Our target is an HK97 gp10 family phage protein from Acinetobacter. Its binding site combines an exposed strand, a largely hydrophobic face formed by neighbouring helices, and a rim carrying several arginines.

Here is the target sequence: MDSFSIWQGEQQVTQKLRLLADKKVVRRITRKAARRGMNIVRNEARQNAKMIDDPETAANIAKNIKVASGRVRNKDVISMRVGVDGGAAFNGRPAKITSGGDTRHWRFIELGTAYIPAIPFMRIAFYNNIDSVISTFAQVFSDELDLELAKL

We start from this 63-residue minibinder: MDKEFEKALKEFLEELEERGYEILDVIVYPVNEKAGIYIIIAELKKKGSDEPPFFEKDVEKKS

Co-folded model of the target and the binder:
């Protein structure tokens, strides 16, 4: 009886290791977990941007803060980024301003100028939430892996 | 420690630099070293751009 119980525990470990070797499963779980982690940063960055947005202008920085997948050559890598939408396509020219209006001037708020002190609303949101991003990723990844294991 | 991960990390960072990004900070967290799964959190700035830094997350490294 004891060897049956030990064998079941070893089988569950082996099945988790096999799932972790399944690149399609790992990519799907990774993308979901990464998006959930980056949403934490996006949400705080949007809140920070609302505090500095001027409601009398058409510009809406918070509306342009988005989470998006990044391009990566190596298919074993998943890239998820948070940033201010409205940049130019990489064709050597600036793109038109997006539906959040012309938010390019608000980007100097993050970095500051000679005349305007920096208010790093994106950077603050990132560094305040590093631990939360990591723990959320790990939790979501583990939960999704367990769900895949339960389907076996 | 894991030479496959170190190689993949280097290649990923070089790819970002080729796209014109300056890498301001890199944080690495091992999620499952046995399976080769790591989180890479990077703060990036587009070179010659007014765009604010943004952050990328990379989780799995197998070559």
């Amino acid at each position: 009886m004891d060897s049956f119980s030990i064998w079941q525990g070893e089988q569950q470990v082996t099945q988790k290791l096999r799932l972790l070797a399944d690149k399609k499963v790992v990519r799907r779980i990774t993308r979901k977990a990464a998006r959930r982690g980056m949403n934490i940063v996006r949400n705080e960055a949007r809140q920070n941007a609302k505090m500095i947005d001027d409601p009398e202008t058409a510009a809406n920085i918070a509306k342009n803060i988005k989470v998006a997948s990044g391009r990566v050559r190596n298919k074993d890598v998943i890239s998820m980024r948070v940033g201010v939408d409205g940049g130019a396509a990489f064709n050597g020219r600036p793109a038109k301003i997006t539906s959040g209006g012309d938010t390019r001037h608000w980007r100097f708020i993050e970095l500051g100028t000679a005349y305007i002190p920096a208010i790093p609303f994106m950077r603050i949101a990132f560094y305040n939430n590093i631990d939360s991003v990591i723990s959320t990723f790990a939790q979501v990844f583990s939960d999704e892996l367990d769900l895949e294991l339960a389907k076996l | 420690m894991d030479k496959e991960f170190e190689k993949a990390l280097k290649e990923f960072l070089e790819e970002l630099e080729e796209r014109g990004y300056e890498i301001l900070d890199v944080i690495v967290y091992p999620v499952n070293e046995k399976a080769g799964i790591y989180i890479i959190i990077a703060e990036l700035k587009k070179k010659g751009s007014d765009e604010p830094p943004f952050f990328e997350k990379d989780v799995e490294k197998k070559s």

The binder lays its third strand along the target's strand, making backbone hydrogen bonds to target Met80 and Val82. Its other strands cover the helical face around target Phe126 and Phe137, while its helix reaches the loop around target Arg73. Every structure here, and every gain, loss or tie, is a computed estimate rather than a measurement. Each mutant is made from the best design so far and compared with it, and the swaps are always in the binder.

We begin with p.Lys57Met, which is predicted to bind better. On the third strand, the lysine lies among target Ala34, Met38, Val133 and Phe137, a greasy setting for a charge. Methionine gives up the contacts with Val133 in this model, including a hydrogen bond, but keeps the other neighbours and the backbone pairing with target Met80. The likely benefit is a flexible chain with no charge to bury. We carry Met57 forward.

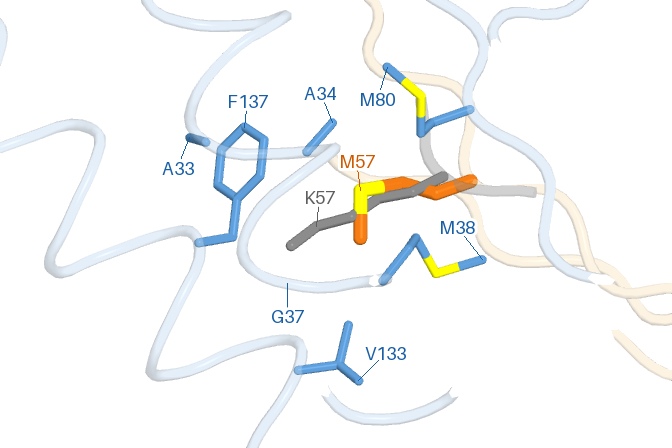
Here p.Lys57Met is seen among target Ala34, Met38, Met80, Val133 and Phe137, with the old side chain gray, the new one orange and target residues blue. Dashes in these pictures mark polar contacts in a single prediction; the description keeps to bonds found in a majority of the models.

Next door, p.Glu56Trp is expected to hurt. The glutamate rests against target Arg81, forms a salt bridge with it, and hydrogen-bonds to target Ser79. Tryptophan holds on to Ser79 but loses the arginine, and binder Asp58 loses its own contact with Ser79. This side of the strand appears to suit an acid better than a bulky ring, so Glu56 stays.

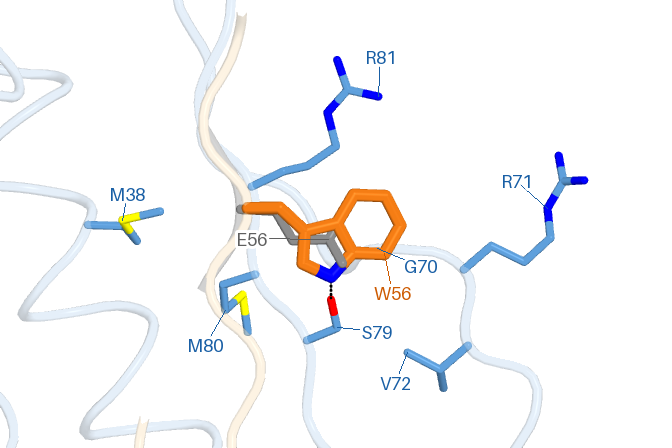
The swap p.Glu56Trp is shown beside target Ser79, Met80 and Arg81.

Back at position 57, p.Met57Glu is inferior by the score. Glutamate preserves the backbone bond to target Met80 and still touches target Ala34 and Met38, but no longer meets Phe137. A salt bridge from binder Glu15 to target Arg73 also goes. With both a positive and a negative residue trailing methionine, we can infer that this pocket prefers a nonpolar occupant.

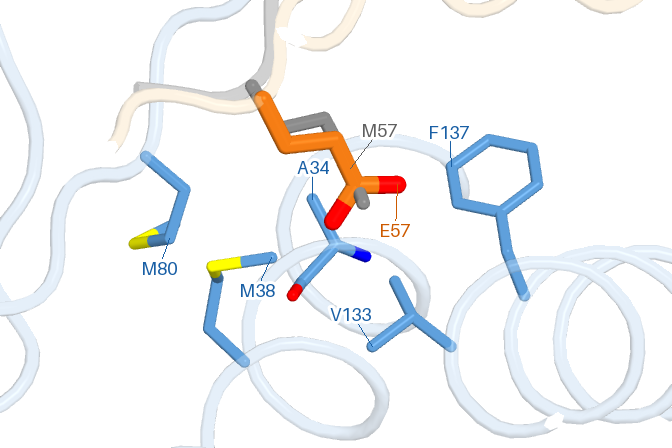
Target Ala34, Met38, Met80 and Phe137 surround p.Met57Glu.

The mutant p.Pro52Glu is predicted to bind worse. From the loop before the third strand, proline nestles against target Trp106, Arg107, Glu110 and Leu111. Glutamate gains a salt bridge to Arg107 but lets go of Glu110 and Leu111. The new charge pair apparently cannot repay the loss of proline's compact packing, or perhaps its stiffening of the loop.

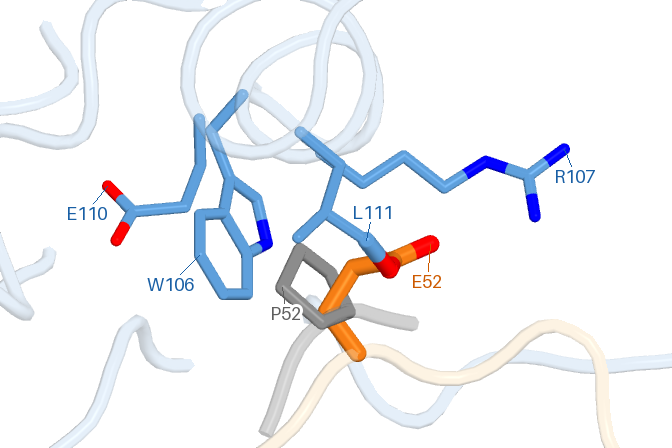
We see p.Pro52Glu with target Trp106, Arg107, Glu110 and Leu111.

On the second strand, p.Ile41Phe is predicted to bind far better. In the design it is made from, isoleucine contacts only target Phe126. The phenylalanine ring spans target Phe126, Ile130, Val133 and Ile134, and nearby binder Ile39 picks up Ile134 too. The natural reading is that this hydrophobic hollow has spare room, which the ring fills. Phe41 joins Met57 in the best design so far.

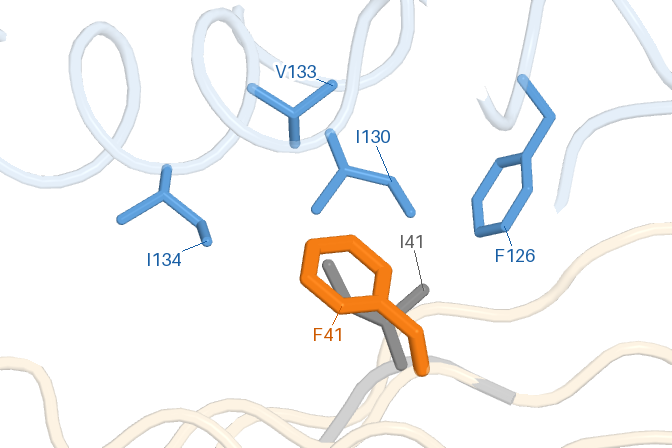
This view shows p.Ile41Phe among target Phe126, Ile130, Val133 and Ile134.

With p.Glu60Thr, predicted binding is about the same. Glutamate, near the end of the third strand, leans on target Val77, whereas the shorter threonine only grazes target Asp76 and Val77. Neither the acid nor its modest packing seems decisive, and the swap is left behind.

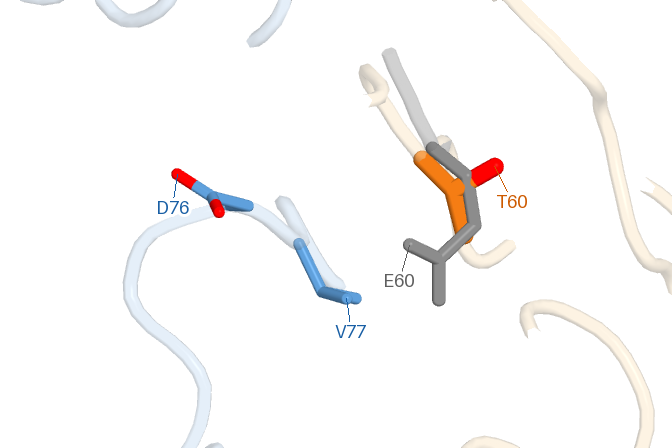
The swap p.Glu60Thr appears next to target Asp76 and Val77.

Now take p.Asp50Glu, which is expected to hurt. This loop aspartate both lies against target Arg107 and forms a salt bridge with it. The longer glutamate keeps the bridge but loses the packing. Elsewhere, binder Arg19 parts from target Arg71, and binder Lys46 from target Ala89. The cost may lie in those wider shifts, though the contacts do not settle it.

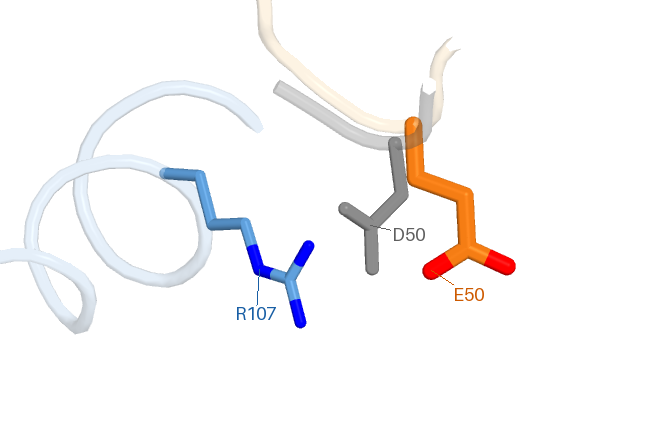
Target Arg107 is drawn alongside p.Asp50Glu.

The score is essentially level for p.Lys61Leu. At the end of the third strand, lysine touches target Leu20 and Val26. Leucine meets target Thr30 instead and adds a backbone hydrogen bond to target Asp76. That looks like an even trade, and we keep the lysine.

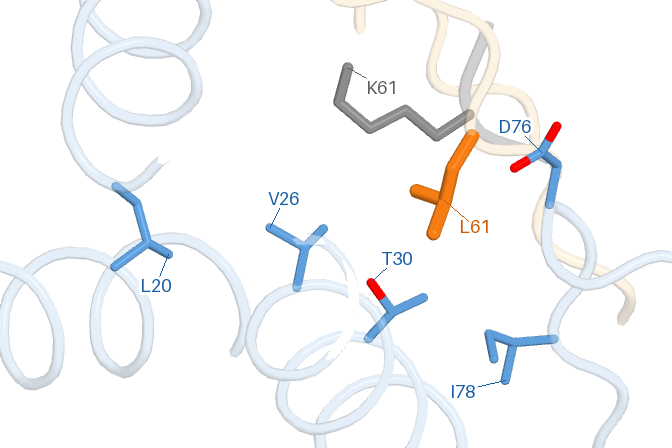
Here is p.Lys61Leu with target Leu20, Val26, Thr30 and Asp76.

The double mutant p.Val31Phe/p.Glu60Trp is far superior by the score. On the first strand, valine touches target Phe137, and phenylalanine extends that contact to target Ala138. On the third, tryptophan covers target Asp76 as well as Val77, and removes a negative charge from near that aspartate. Binder Lys61 also gains a backbone bond to target Asp76. Both rings plausibly bury more surface, but neither is tested alone, so we cannot divide the credit. Both go forward.

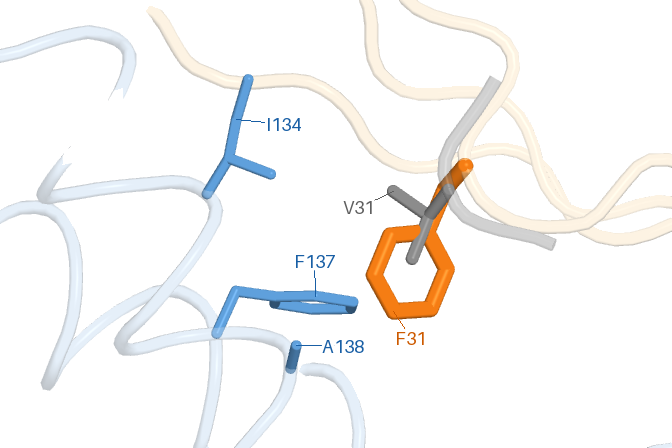
The swap p.Val31Phe is shown against target Ile134, Phe137 and Ala138.

Another pair, p.Asp25Tyr/p.Asp50Lys, is expected to make little difference. On the first strand, tyrosine replaces a hydrogen bond to target Tyr127 with packing against it. In the loop, lysine gives up the salt bridge to target Arg107 and hardly reaches the target. The swaps could each be neutral or could offset one another, and neither is kept.

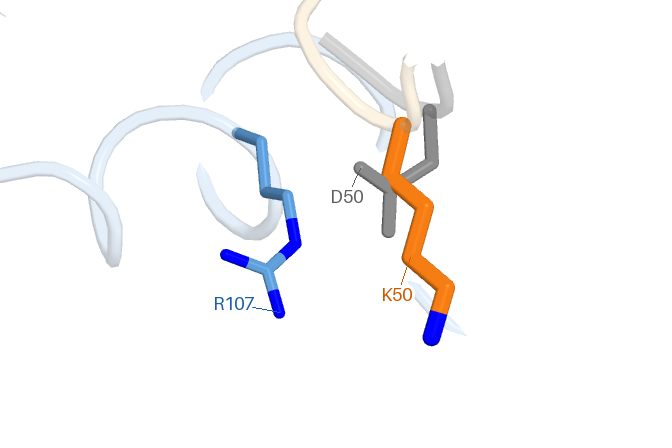
This close-up shows p.Asp50Lys near target Arg107.

By itself, p.Asp50Arg also leaves predicted binding about where it is. Arginine loses both the packing and the salt bridge with target Arg107, merely brushing that residue and target Leu111. Since even a charge reversal is tolerated, those interactions seem dispensable, and lost packing alone is a poor explanation for the earlier glutamate result. Asp50 remains.

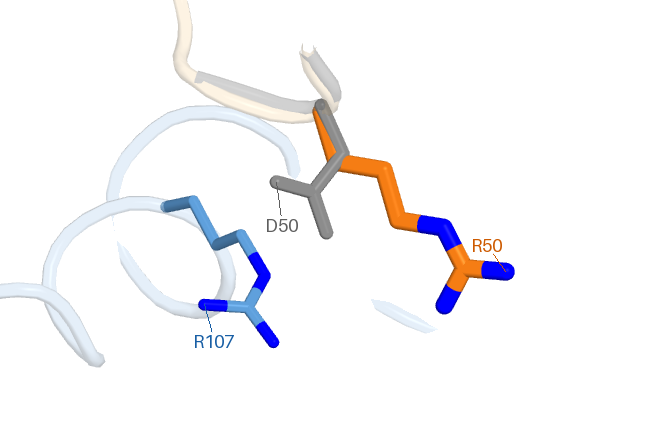
We see p.Asp50Arg together with target Arg107.

Combining p.Asp50Trp/p.Phe55Met gives a mutant predicted to bind worse. Tryptophan stays against target Arg107, without the salt bridge. On the third strand, methionine retains phenylalanine's backbone bond to target Val82 and its contacts with target Arg123 and Phe126, but loses Met122. The binder's helix sheds some contacts too. Because position 50 can do without its bridge, suspicion falls on losing the Phe55 ring, although the pair does not isolate it.

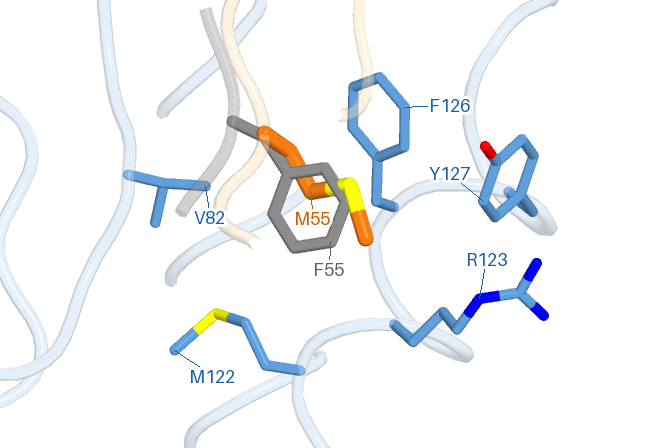
Target Val82, Met122, Arg123 and Phe126 frame p.Phe55Met.

The mutant p.Ala35Thr/p.Phe41Trp is expected to hurt a great deal. The loop alanine only skims target Val13, Thr14 and Leu17, while threonine settles against target Leu20. Tryptophan meets the same target residues as phenylalanine, namely Phe126, Ile130, Val133 and Ile134, so the direct contacts do not explain the drop. The larger ring may crowd the hollow, which would fit binder Glu43 losing its packing against target Tyr127, but the threonine could also be responsible.

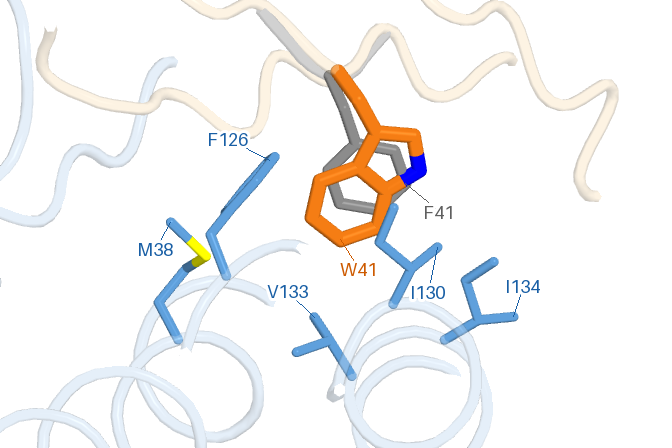
Here p.Phe41Trp sits among target Met38, Phe126, Ile130, Val133 and Ile134.

For p.Glu51Trp, the prediction is no real change. This loop glutamate lies along target Gly87, Ala88 and Ala89, hydrogen-bonding to the backbone of both alanines. Tryptophan bonds instead to the backbone of target Val84 and Gly86, and spreads onto target Arg104, Trp106 and Arg107. Touching more residues need not make a better design, and we stay with glutamate.

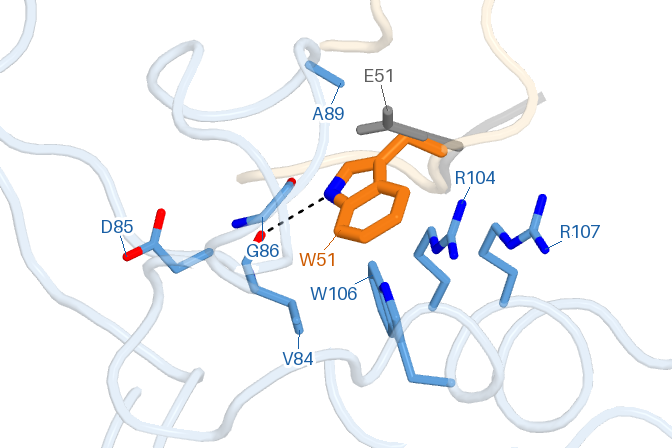
The swap p.Glu51Trp is drawn with target Val84, Gly86, Ala89, Arg104, Trp106 and Arg107.

Then p.Lys34Arg/p.Glu51Leu comes out roughly equal by the score. In the loop after the first strand, arginine rests on target Gln11, which lysine scarcely reaches. Leucine forfeits glutamate's hydrogen bonds to the target backbone and lies against target Ala89 and Arg104. These loop positions appear permissive, unless the effects cancel, and neither swap is retained.

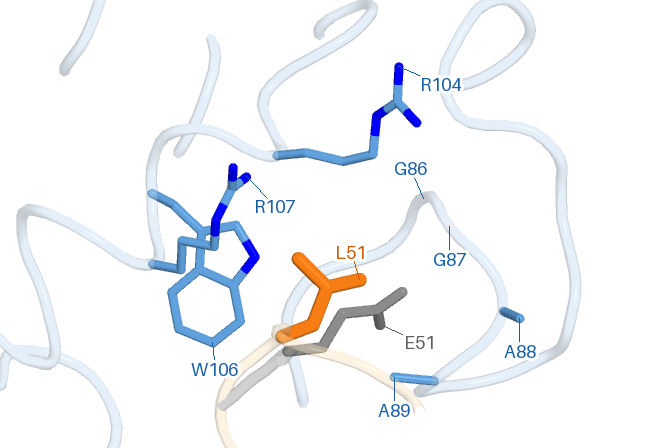
This view places p.Glu51Leu beside target Ala88, Ala89 and Arg104.

In the binder's helix, p.Glu15Pro is predicted to bind far worse. Glutamate lies against target Val72 and Arg73 and hydrogen-bonds to the backbone of Arg73, while proline makes no lasting contact. Binder Glu18 also loses its salt bridge to that arginine, and binder Arg19 its packing against target Arg71. Proline lacks the amide hydrogen that a helix relies on, so it probably distorts this segment as well as removing the glutamate's contacts.

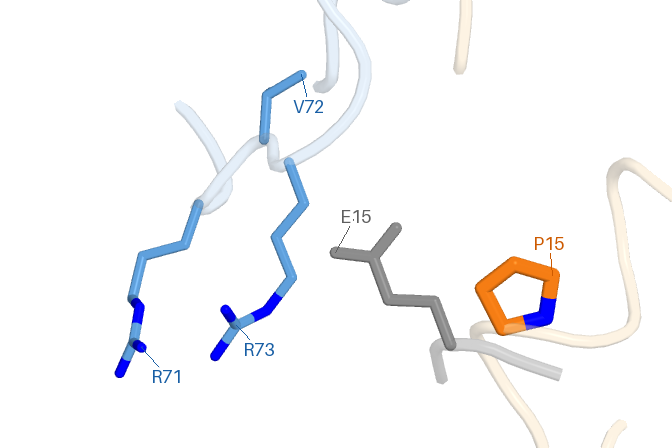
Target Arg71, Val72 and Arg73 are shown with p.Glu15Pro.

The swap p.Glu51Asp is expected neither to help nor to hurt. The shorter acid still hydrogen-bonds to the backbone of target Ala88 and Ala89, though its packing shrinks to Ala89. Binder Asp50 loses its salt bridge to target Arg107, another sign that this bridge matters little. Glu51 stays.

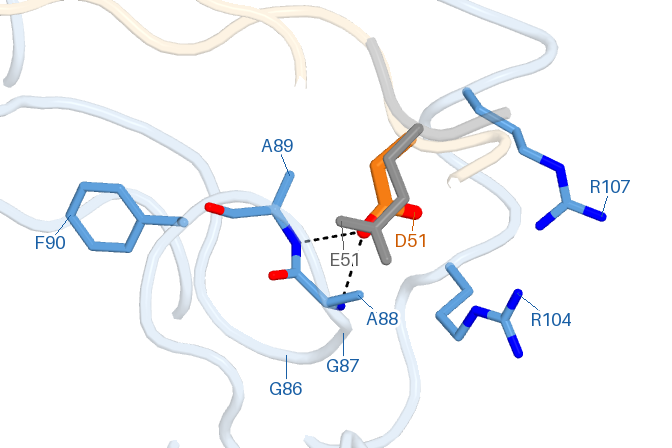
Here is p.Glu51Asp near target Gly87, Ala88, Ala89 and Phe90.

On the second strand, p.Glu43Ile is far inferior by the score. Glutamate forms a salt bridge with target Arg123 and a hydrogen bond with target Tyr127. Isoleucine touches target Phe126 and Tyr127 but can supply neither polar interaction, and the binder's helix loses contacts with target Val72. Although it borders the hydrophobic face, this position seems to need a partner for the arginine and the tyrosine hydroxyl.

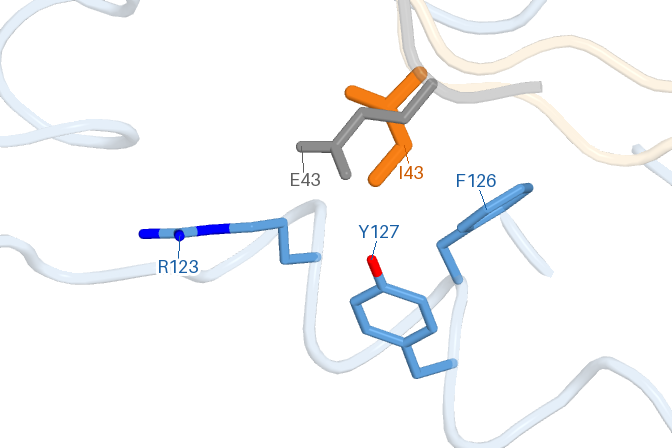
We see p.Glu43Ile beside target Arg123, Phe126 and Tyr127.

The best design overall therefore carries p.Val31Phe/p.Ile41Phe/p.Lys57Met/p.Glu60Trp. It is predicted to bind far better than the start, and its interface is modelled with confidence.

Its sequence is: MDKEFEKALKEFLEELEERGYEILDVIVYPFNEKAGIYIIFAELKKKGSDEPPFFEMDVWKKS

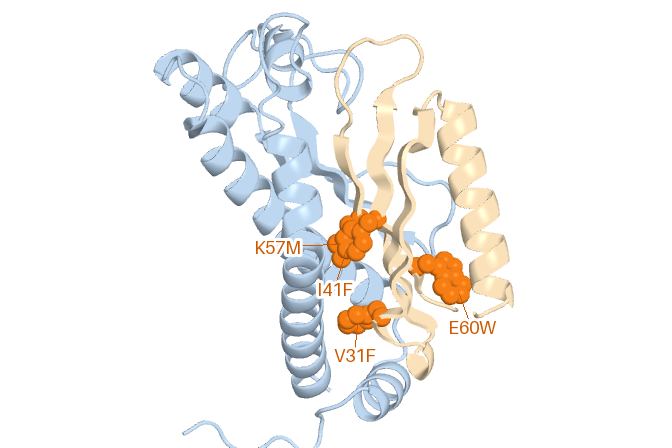
The whole final complex shows the target in pale blue and the binder in pale orange, with side chains that differ from the start as orange spheres.

So what does this target want? The predictions favor a binder strand paired with the target's backbone from Asp76 to Val82, with nonpolar side chains fitted against the adjoining helices. On the binder, that means methionine at 57, phenylalanine at 41 and probably at 55, and proline at 52. Phe31 and Trp60 are favored as a pair. Around that core, the predictions favor specific polar partners: binder Glu43 for target Arg123 and Tyr127, binder Glu56 for target Arg81, and an intact helix presenting Glu15 to the target's loop at Arg73.

Binder positions 51 and 61 tolerate the replacements tried without gaining from them, and position 50 accepts a positive charge, though glutamate fares worse there. The predictions argue against a charge at 57, hydrophobic replacements for the acids at 43 and 56, and proline within the helix. More tentatively, they warn against going larger than phenylalanine at 41.